Refining a nanobody against S-adenosylmethionine decarboxylase

The target was the S-adenosylmethionine decarboxylase proenzyme of Desulfofundulus kuznetsovii, the precursor of an enzyme of polyamine synthesis.

Target sequence: MRVGVHYIADLSMCRTNFTDHRELQDLALKVCRLAGMRVIGITASTLTDGPNTGATVVVGLAESHLSVHTWPELEYAAVDLFTCGDPNRGKMAFESLCAAFRPQVKRVRQVVRAAEVGACGE

Starting nanobody sequence: DVQLVESGGGLVQAGGSLRVSCAASGRTSSTPTMGWFRQAPGKEREFVAAINRTLGSTYYADSVKGRFTISRDSAKNTVYLQMNSLKPEDTAVYYCAARRPGSPTGLEELSSYNYWGQGTQVTVSS

Folding the sequences together gives this model.
């Protein structure tokens, strides 16, 4: 039995970068809606640390979540999506979000959750 | 205000190895991605390899993949290009470049880069 799947990406050497959470939020909502995923909430912020400015967006989905964190000064973004729902919709949203950064180097991992159930206490 | 200085060029026999270096100075924190380009006589400058100096991510032109390795030494603010299995076709002036922040173009495009070194000559004899 599986509970869900995580998709995890390191997007490097990106040709498109986001410093402002408003643009990034709009993108994240768009890819989720086009994939047919129901948005139930969103948290977004722009964080400045000295000369560096990055954005964070976390989208709550009915049976899932999507998050993205950007480091425009490094031309880098970290994207993850966990879904308990239709894996094809989750994968489509994830791939669409990654593609929007136009990364020249992308590393993706897929992790199946609850594939093995550990012993409880005893 | 980034200054780039290449070194390590020279003459080498076909099949040999050579390492060129690029020392970066100035406001290098705003230019994490650096690349190597080369220009053979009578040809246009072409992309060789790029590296993100902070994250270590690398990207290679197909023509050098498996033979060349780009690397960095963060302590010395230096990028290296280790060139193995050299061919006469690799003869060129090798240029170090730093990528323009926010560039919309790809790593292979000259327009992605706004700082350039003076170049170092690599000559591969048969």
């Amino acid at each position: 039995m599986r509970v869900g799947v995580h998709y995890i990406a390191d997007l490097s050497m990106c040709r498109t970068n986001f410093t402002d959470h408003r643009e990034l939020q709009d993108l994240a909502l768009k890819v989720c809606r086009l994939a047919g995923m129901r948005v139930i909430g969103i948290t977004a912020s722009t964080l400045t640390d000295g000369p560096n400015t990055g954005a964070t967006v976390v989208v709550g989905l009915a049976e899932s979540h999507l998050s993205v964190h950007t480091w425009p000064e490094l031309e880098y973004a970290a994207v993850d999506l966990f879904t308990c729902g239709d894996p094809n919709r989750g994968k489509m949203a994830f791939e669409s979000l990654c593609a929007a950064f136009r990364p020249q180097v992308k590393r993706v991992r897929q992790v199946v959750r609850a594939a093995e159930v550990g012993a409880c206490g005893e | 205000d980034v200054q780039l200085v290449e070194s390590g060029g020279g003459l080498v026999q076909a099949g040999g190895s050579l390492r060129v270096s690029c020392a970066a100075s100035g406001r290098t924190s705003s230019t994490p991605t650096m690349g190597w380009f080369r220009q053979a006589p009578g040809k246009e400058r072409e992309f060789v390899a790029a590296i993100n100096r902070t994250l270590g991510s690398t990207y290679y032109a197909d023509s050098v993949k498996g033979r060349f390795t780009i690397s960095r030494d963060s302590a010395k603010n230096t990028v290296y290009l280790q060139m193995n299995s050299l061919k006469p076709e690799d003869t060129a002036v090798y240029y170090c470049a730093a990528r323009r922040p926010g560039s919309p173009t790809g790593l292979e495009e000259l327009s992605s880069y706004n700082y350039w070194g003076q170049g170092t000559q690599v000559t591969v004899s048969s």

The site on the target comprised helical residues P72, E73 and L74, strand residues S12, E75, Y76, Q104 and V105, and loop residues M13, C14, R15 and R102. Numbering runs sequentially along each chain and follows no antibody scheme. Each effect reported here rests on an interface score for a predicted structure, so neither structures nor outcomes were measured.

In the starting nanobody, T33 of CDR1 hydrogen-bonded to target E75. In CDR2, N52 and S57 hydrogen-bonded to the target's L74 backbone and S12, respectively, while T54, L55 and Y59 lay against its L74, Y76 and V105. In CDR3, R99 formed a salt bridge with target E75, L107 rested on M13, and both L107 and E108 hydrogen-bonded to Q104. Each variant was made from, and compared with, the best design so far, called the baseline.

1. T54S, in CDR2, ranked worse than the starting design. Threonine had packed against target L74, whereas the serine variant could not be placed confidently on the target. Serine keeps the hydroxyl but lacks the methyl group, which suggests that nonpolar bulk mattered beside the leucine. The baseline was unchanged.

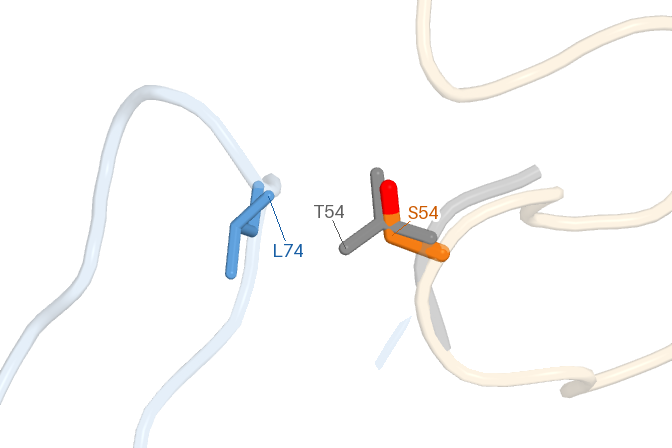
T54S is shown beside target L74, with the old side chain gray, the new one orange and target residues blue, as in all the close-ups. Here and below, any dashes link polar atoms that lie close in one sampled model; some don't hold up in repeat predictions, and the text doesn't count them.

2. P32E+Y59P was predicted to bind far worse and was discarded. P32 in CDR1 had only grazed target E73 and L74, while Y59 in CDR2 had lain against V105. No reliable binding arrangement emerged for the variant. Glutamate may have been repelled by E73, or proline may have distorted CDR2 while removing an aromatic contact, but the two effects could not be separated.

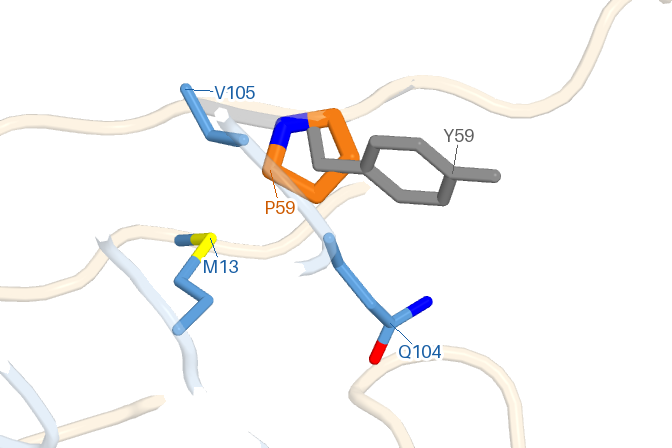
Y59P is shown near target M13, Q104 and V105, with the variant laid onto the earlier design's pose.

3. For T33Q, in CDR1, the predicted effect was strongly negative. Threonine had hydrogen-bonded to target E75. Glutamine can also donate a hydrogen bond, yet the model found no convincing fit for the complex. The longer side chain was probably hard to accommodate here, and threonine was retained.

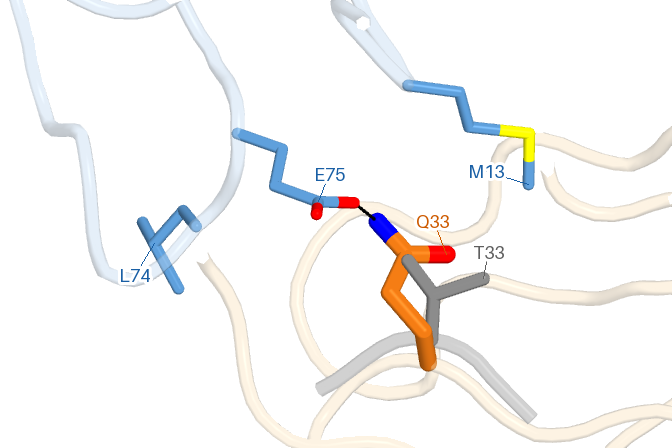
T33Q is shown with target M13, L74 and E75.

4. G106P, in CDR3, outperformed the baseline in silico. Glycine had made only glancing contact with target R15 and Q104, whereas proline packed against R15. Its ring plausibly offered a surface for the aliphatic part of the arginine and may also have stiffened the loop. This variant became the baseline.

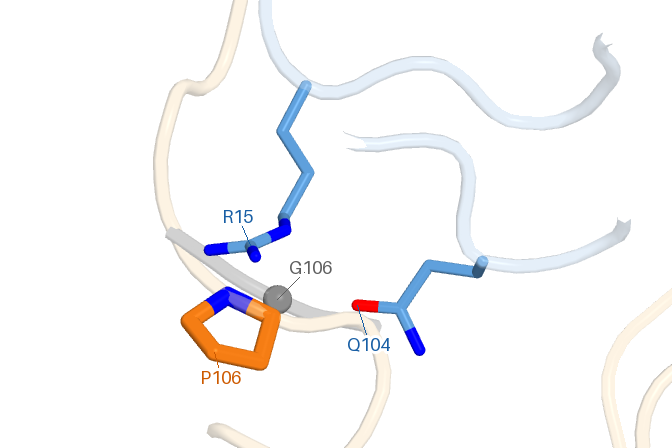
G106P is shown with target R15 and Q104.

5. T33V+T54I+P106G ranked better still. V33 gave up the hydrogen bond to target E75 and only brushed that residue and M13. I54 kept the packing on L74, and the return to glycine surrendered the packing on R15. Elsewhere in CDR3, P101 settled against target E73 and E75, and the G102 backbone hydrogen-bonded to E75.

The variant differed from the start only at positions 33 and 54, so those two edits together outdid the proline, although their separate shares were unknown. Branched hydrocarbon side chains probably suited the surface around target M13 and L74. All three edits were carried into the new baseline.

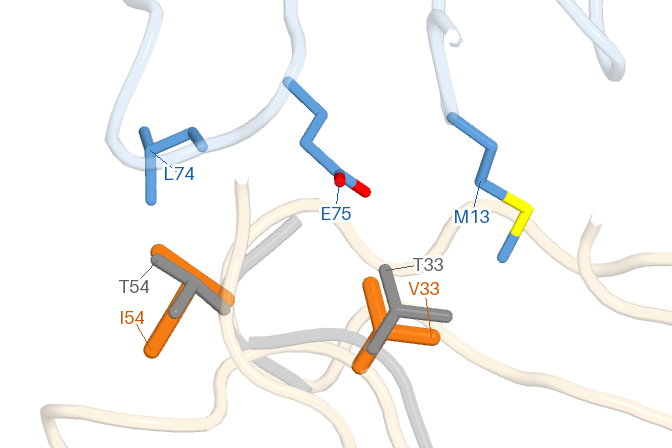
T33V and T54I are shown with target M13, L74 and E75.

6. N52H+P104S+E109D ranked about level with the baseline. In CDR2, H52 preserved asparagine's hydrogen bond to the backbone of target L74 and added packing on that residue, while S57 gained contact with V105. In CDR3, position 104 still only skimmed target R15 and R102, and position 109 had no consistent contact before or after. The added packing brought no net gain, and the edits were not kept.

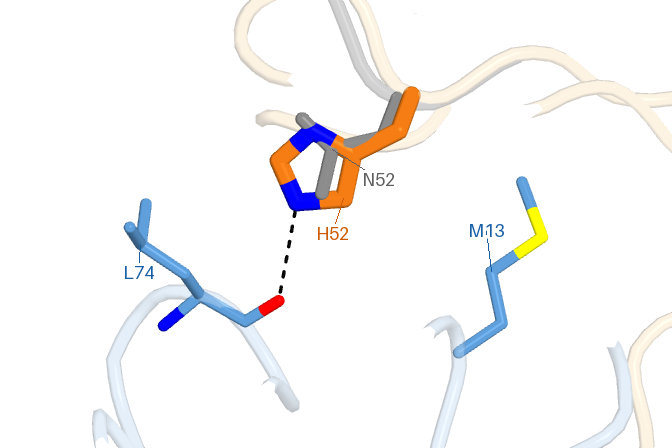
N52H is shown with target M13 and L74.

7. N52H+P104S, with E109 left in place, also had a neutral predicted effect. H52 again hydrogen-bonded to and packed against target L74, and S104 remained at the margin near R15 and R102. Binder V33 and S57 gained packing on target M13 and V105, respectively, but L55 lost its contact with L74. These shifts may have offset one another, and comparison with variant 6 suggested that E109D mattered little. The baseline stood.

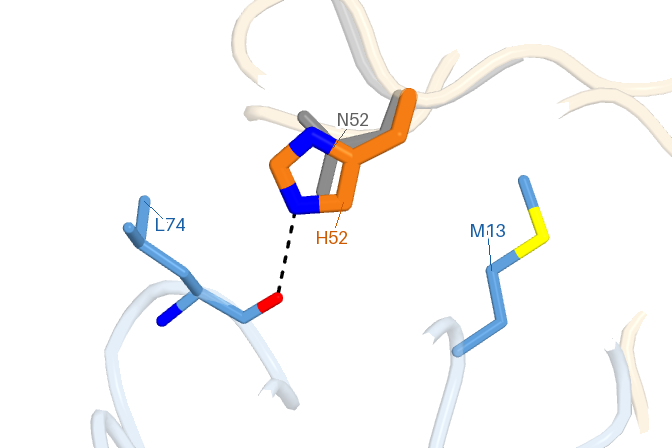
The N52H edit of this variant is shown beside target M13 and L74.

8. P32G+G102S was far inferior by the score and was dropped. In the current baseline, P32 of CDR1 packed against target L74 and the G102 backbone in CDR3 hydrogen-bonded to E75. The variant's position on the target was uncertain. Glycine would remove a rigid nonpolar ring, while serine might disturb a turn that needed glycine's freedom. Either could have been responsible.

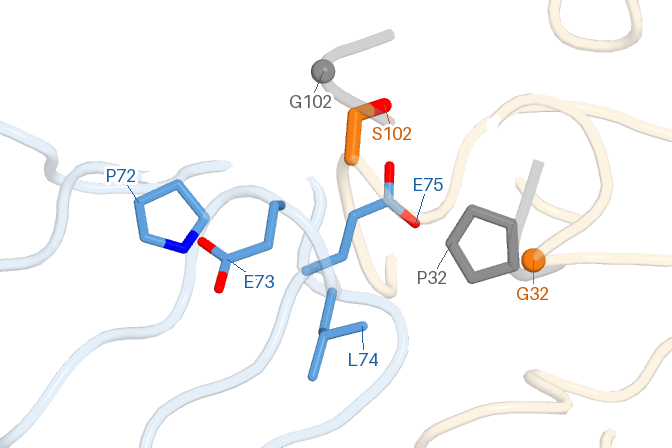
G102S and P32G are shown near target P72, E73, L74 and E75, with the variant laid onto the earlier design's pose.

9. P104S alone was essentially indistinguishable from the baseline by the score. Serine, like proline, made only fleeting contact with target R15 and R102, so the ring seemed to contribute little at this edge of the interface. Taken with variant 7, the result implied that N52H was also roughly neutral. The edit was not adopted.

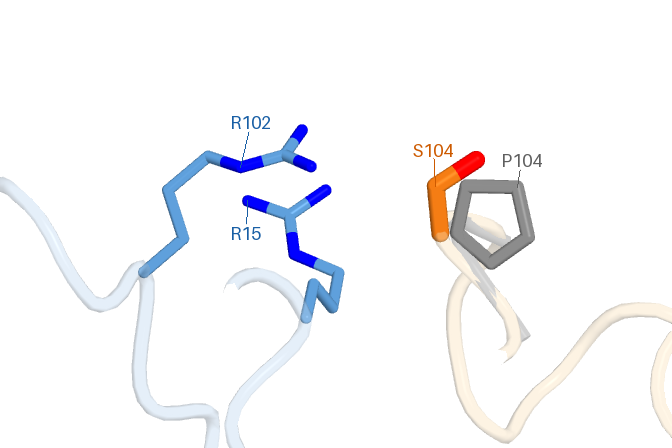
P104S is shown with target R15 and R102.

10. E108L, in CDR3, underperformed badly in silico. Glutamate had hydrogen-bonded to target Q104, and with leucine no dependable model of the complex was obtained. A hydrocarbon side chain cannot accept a hydrogen bond, so the loss of this polar link was a likely cause. E108 stayed.

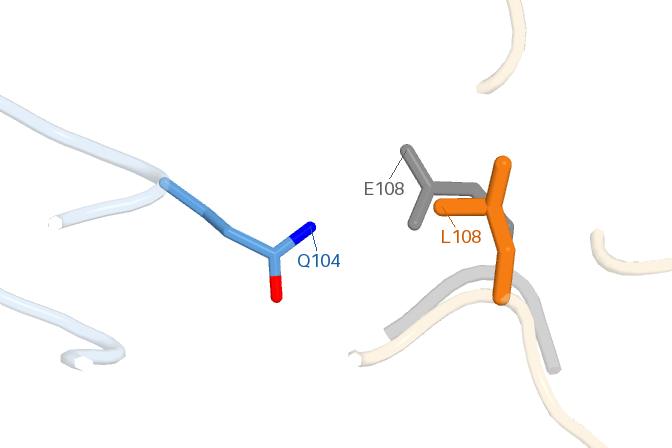
E108L is shown beside target Q104.

11. G102N+G106N+E108G, all in CDR3, ranked far worse and was set aside. N102 maintained the backbone hydrogen bond to target E75, and N106 remained in slight contact with R15 and Q104. G108, however, lost the hydrogen bond to Q104 and made no lasting contact in its place. This agreed with variant 10, although replacing two glycines could also have strained the loop.

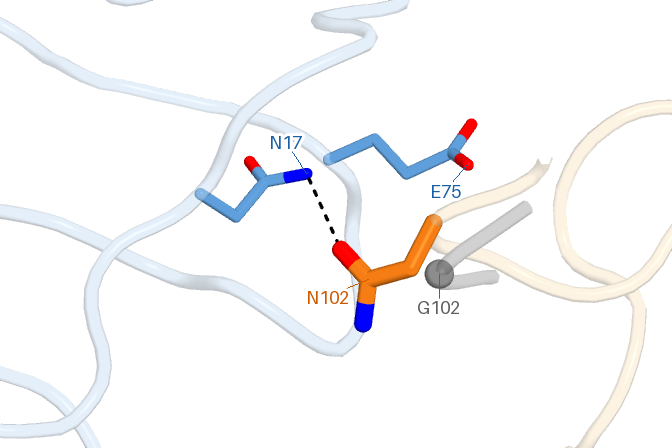
G102N is shown with target N17 and E75.

12. V33H was predicted to bind worse. Where valine had hardly touched target M13 and E75, histidine packed on both and hydrogen-bonded to E75, and binder Y59 gained contact with M13. These richer contacts did not explain the decline. Since glutamine had also fared poorly here, the position probably preferred a compact, beta-branched side chain. Valine was kept.

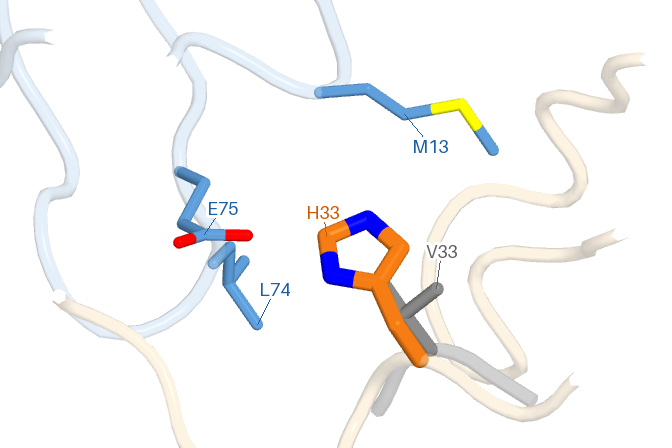
V33H is shown with target M13, L74 and E75.

13. T105S, in CDR3, had no appreciable predicted effect. Both side chains lay just at the limit of contact with target R15. The same loss of a methyl group had been costly at position 54, where threonine packed against the target, but here it apparently had little to touch. The baseline remained in place.

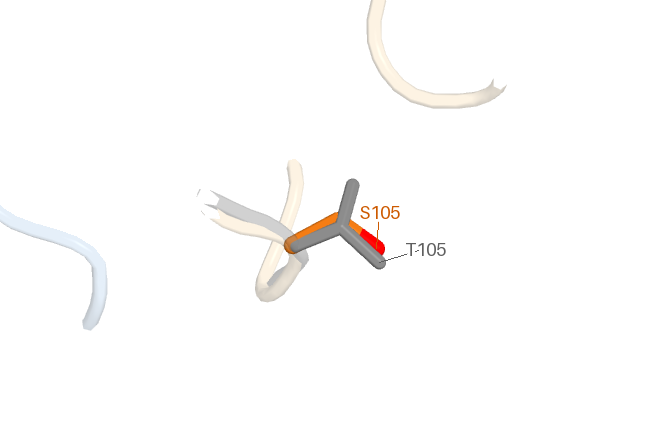
T105S is shown, with no target residue close enough to be drawn.

14. With P32I+P104I, the predicted effect was sharply negative. P32 had rested on target L74, P104 had lain loosely near R15 and R102, and the variant yielded no trustworthy placement. Every variant that replaced P32 had now fared very poorly, hinting that proline's shape mattered more than hydrophobicity alone. Each had carried a second edit, however, so this remained an inference. Both prolines were retained.

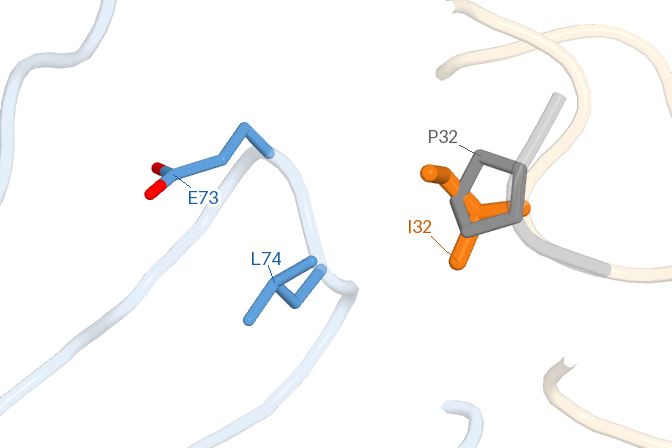
P32I is shown with target E73 and L74.

15. L55V+T58W+P104I was inferior by the score and was not carried forward. In CDR2, L55 had spanned target L74 and Y76, but the shorter valine reached only Y76. Despite its size, W58 merely brushed M13 and V105, as threonine had. I104 stayed marginally near R15 and lost touch with R102. The missing L74 packing may have contributed, but no edit was isolated, and variant 7 had lost that contact without a net penalty.

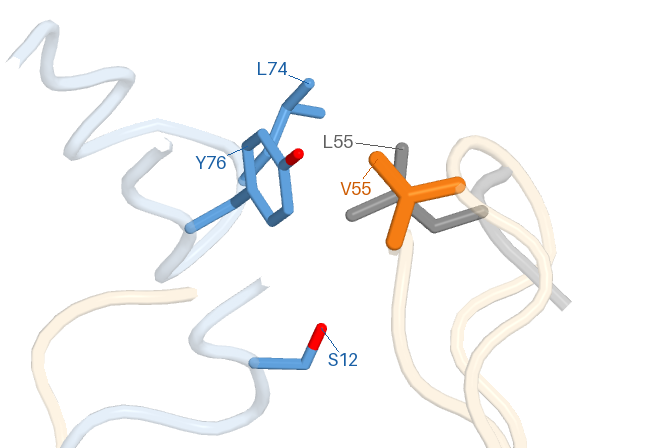
L55V is shown with target S12, L74 and Y76.

16. N52D ranked far worse, leaving the baseline unchanged. Asparagine had hydrogen-bonded to the backbone of target L74, and the aspartate variant could not be positioned with confidence. Asparagine and the tolerated histidine can both donate a hydrogen bond to a backbone carbonyl, whereas aspartate normally cannot. Its negative charge may also have been unwelcome near target E73 and E75.

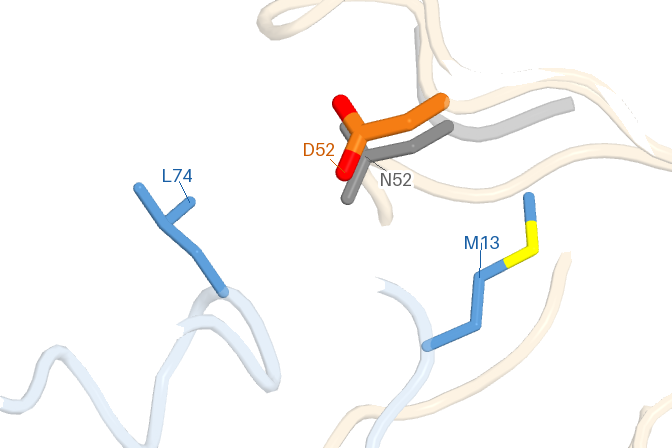
N52D is shown with target M13 and L74.

17. P104S+Y113L, both in CDR3, outperformed the baseline in silico and replaced it. S104 now formed a backbone hydrogen bond with target R102, which proline had scarcely touched. Binder V33, A50 and Y59 gained packing on M13, while P101 and G102 lost their contacts with E75. Position 113 had no stable target contact as either residue. Because P104S alone had been neutral, the gain appeared to require Y113L, perhaps through a change in how CDR3 sat. Y113L was not tested alone, so it may have needed the serine.

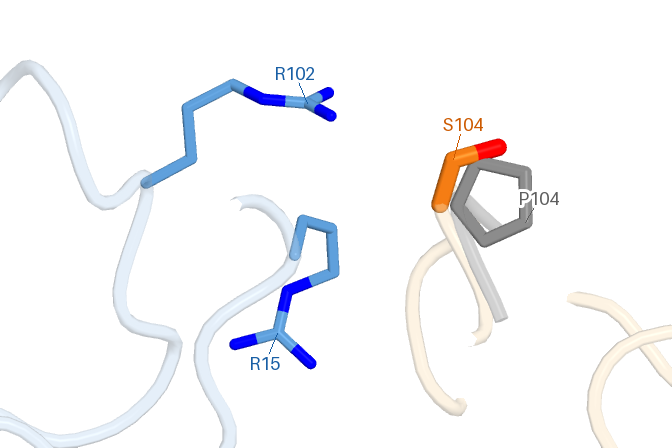
The P104S edit of this variant is shown beside target R15 and R102.

Variant 17 was the best design overall. It carried T33V+T54I+P104S+Y113L, ranked far better than the start and had a confidently predicted interface.

Final nanobody sequence: DVQLVESGGGLVQAGGSLRVSCAASGRTSSTPVMGWFRQAPGKEREFVAAINRILGSTYYADSVKGRFTISRDSAKNTVYLQMNSLKPEDTAVYYCAARRPGSSTGLEELSSLNYWGQGTQVTVSS

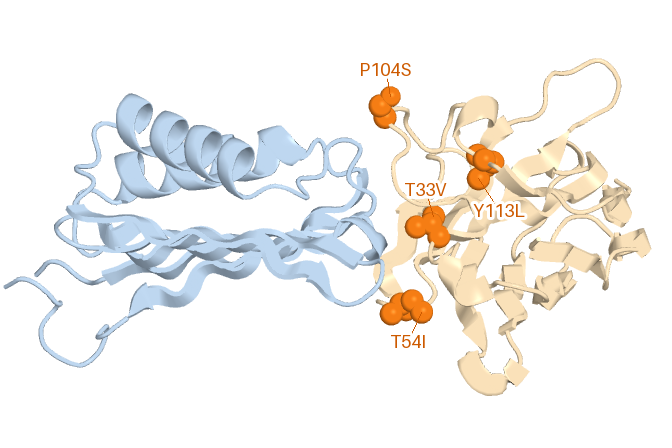
The whole final complex is shown with the target pale blue, the binder pale orange and the side chains that differ from the start as orange spheres.

For this target, the predictions favored nonpolar cover over two patches. Binder P32, I54 and L55 covered target L74, with L55 extending to Y76, and binder V33, A50, Y59 and L107 gathered around target M13. Position 33 was best served by a compact branched residue, and position 54 by one with more hydrocarbon than serine.

Among polar contacts, the predictions favored a hydrogen-bond donor at binder position 52 for the target's L74 backbone, and glutamate at 108 for target Q104. The best design also kept R99 paired with target E75, S57 bonded to S12 and the L107 backbone bonded to Q104, although those three binder residues were never varied. Serine was tolerated at binder positions 104 and 105, and leucine at 113 seemed to help indirectly when paired with S104.

The edits to avoid, by these predictions, were larger polar residues at binder position 33, aspartate at 52, serine at 54 and loss of the hydrogen-bonding side chain at 108. Replacing P32 or G102, putting proline at 59 and shortening L55 were also suspect, but each was tried only alongside other edits.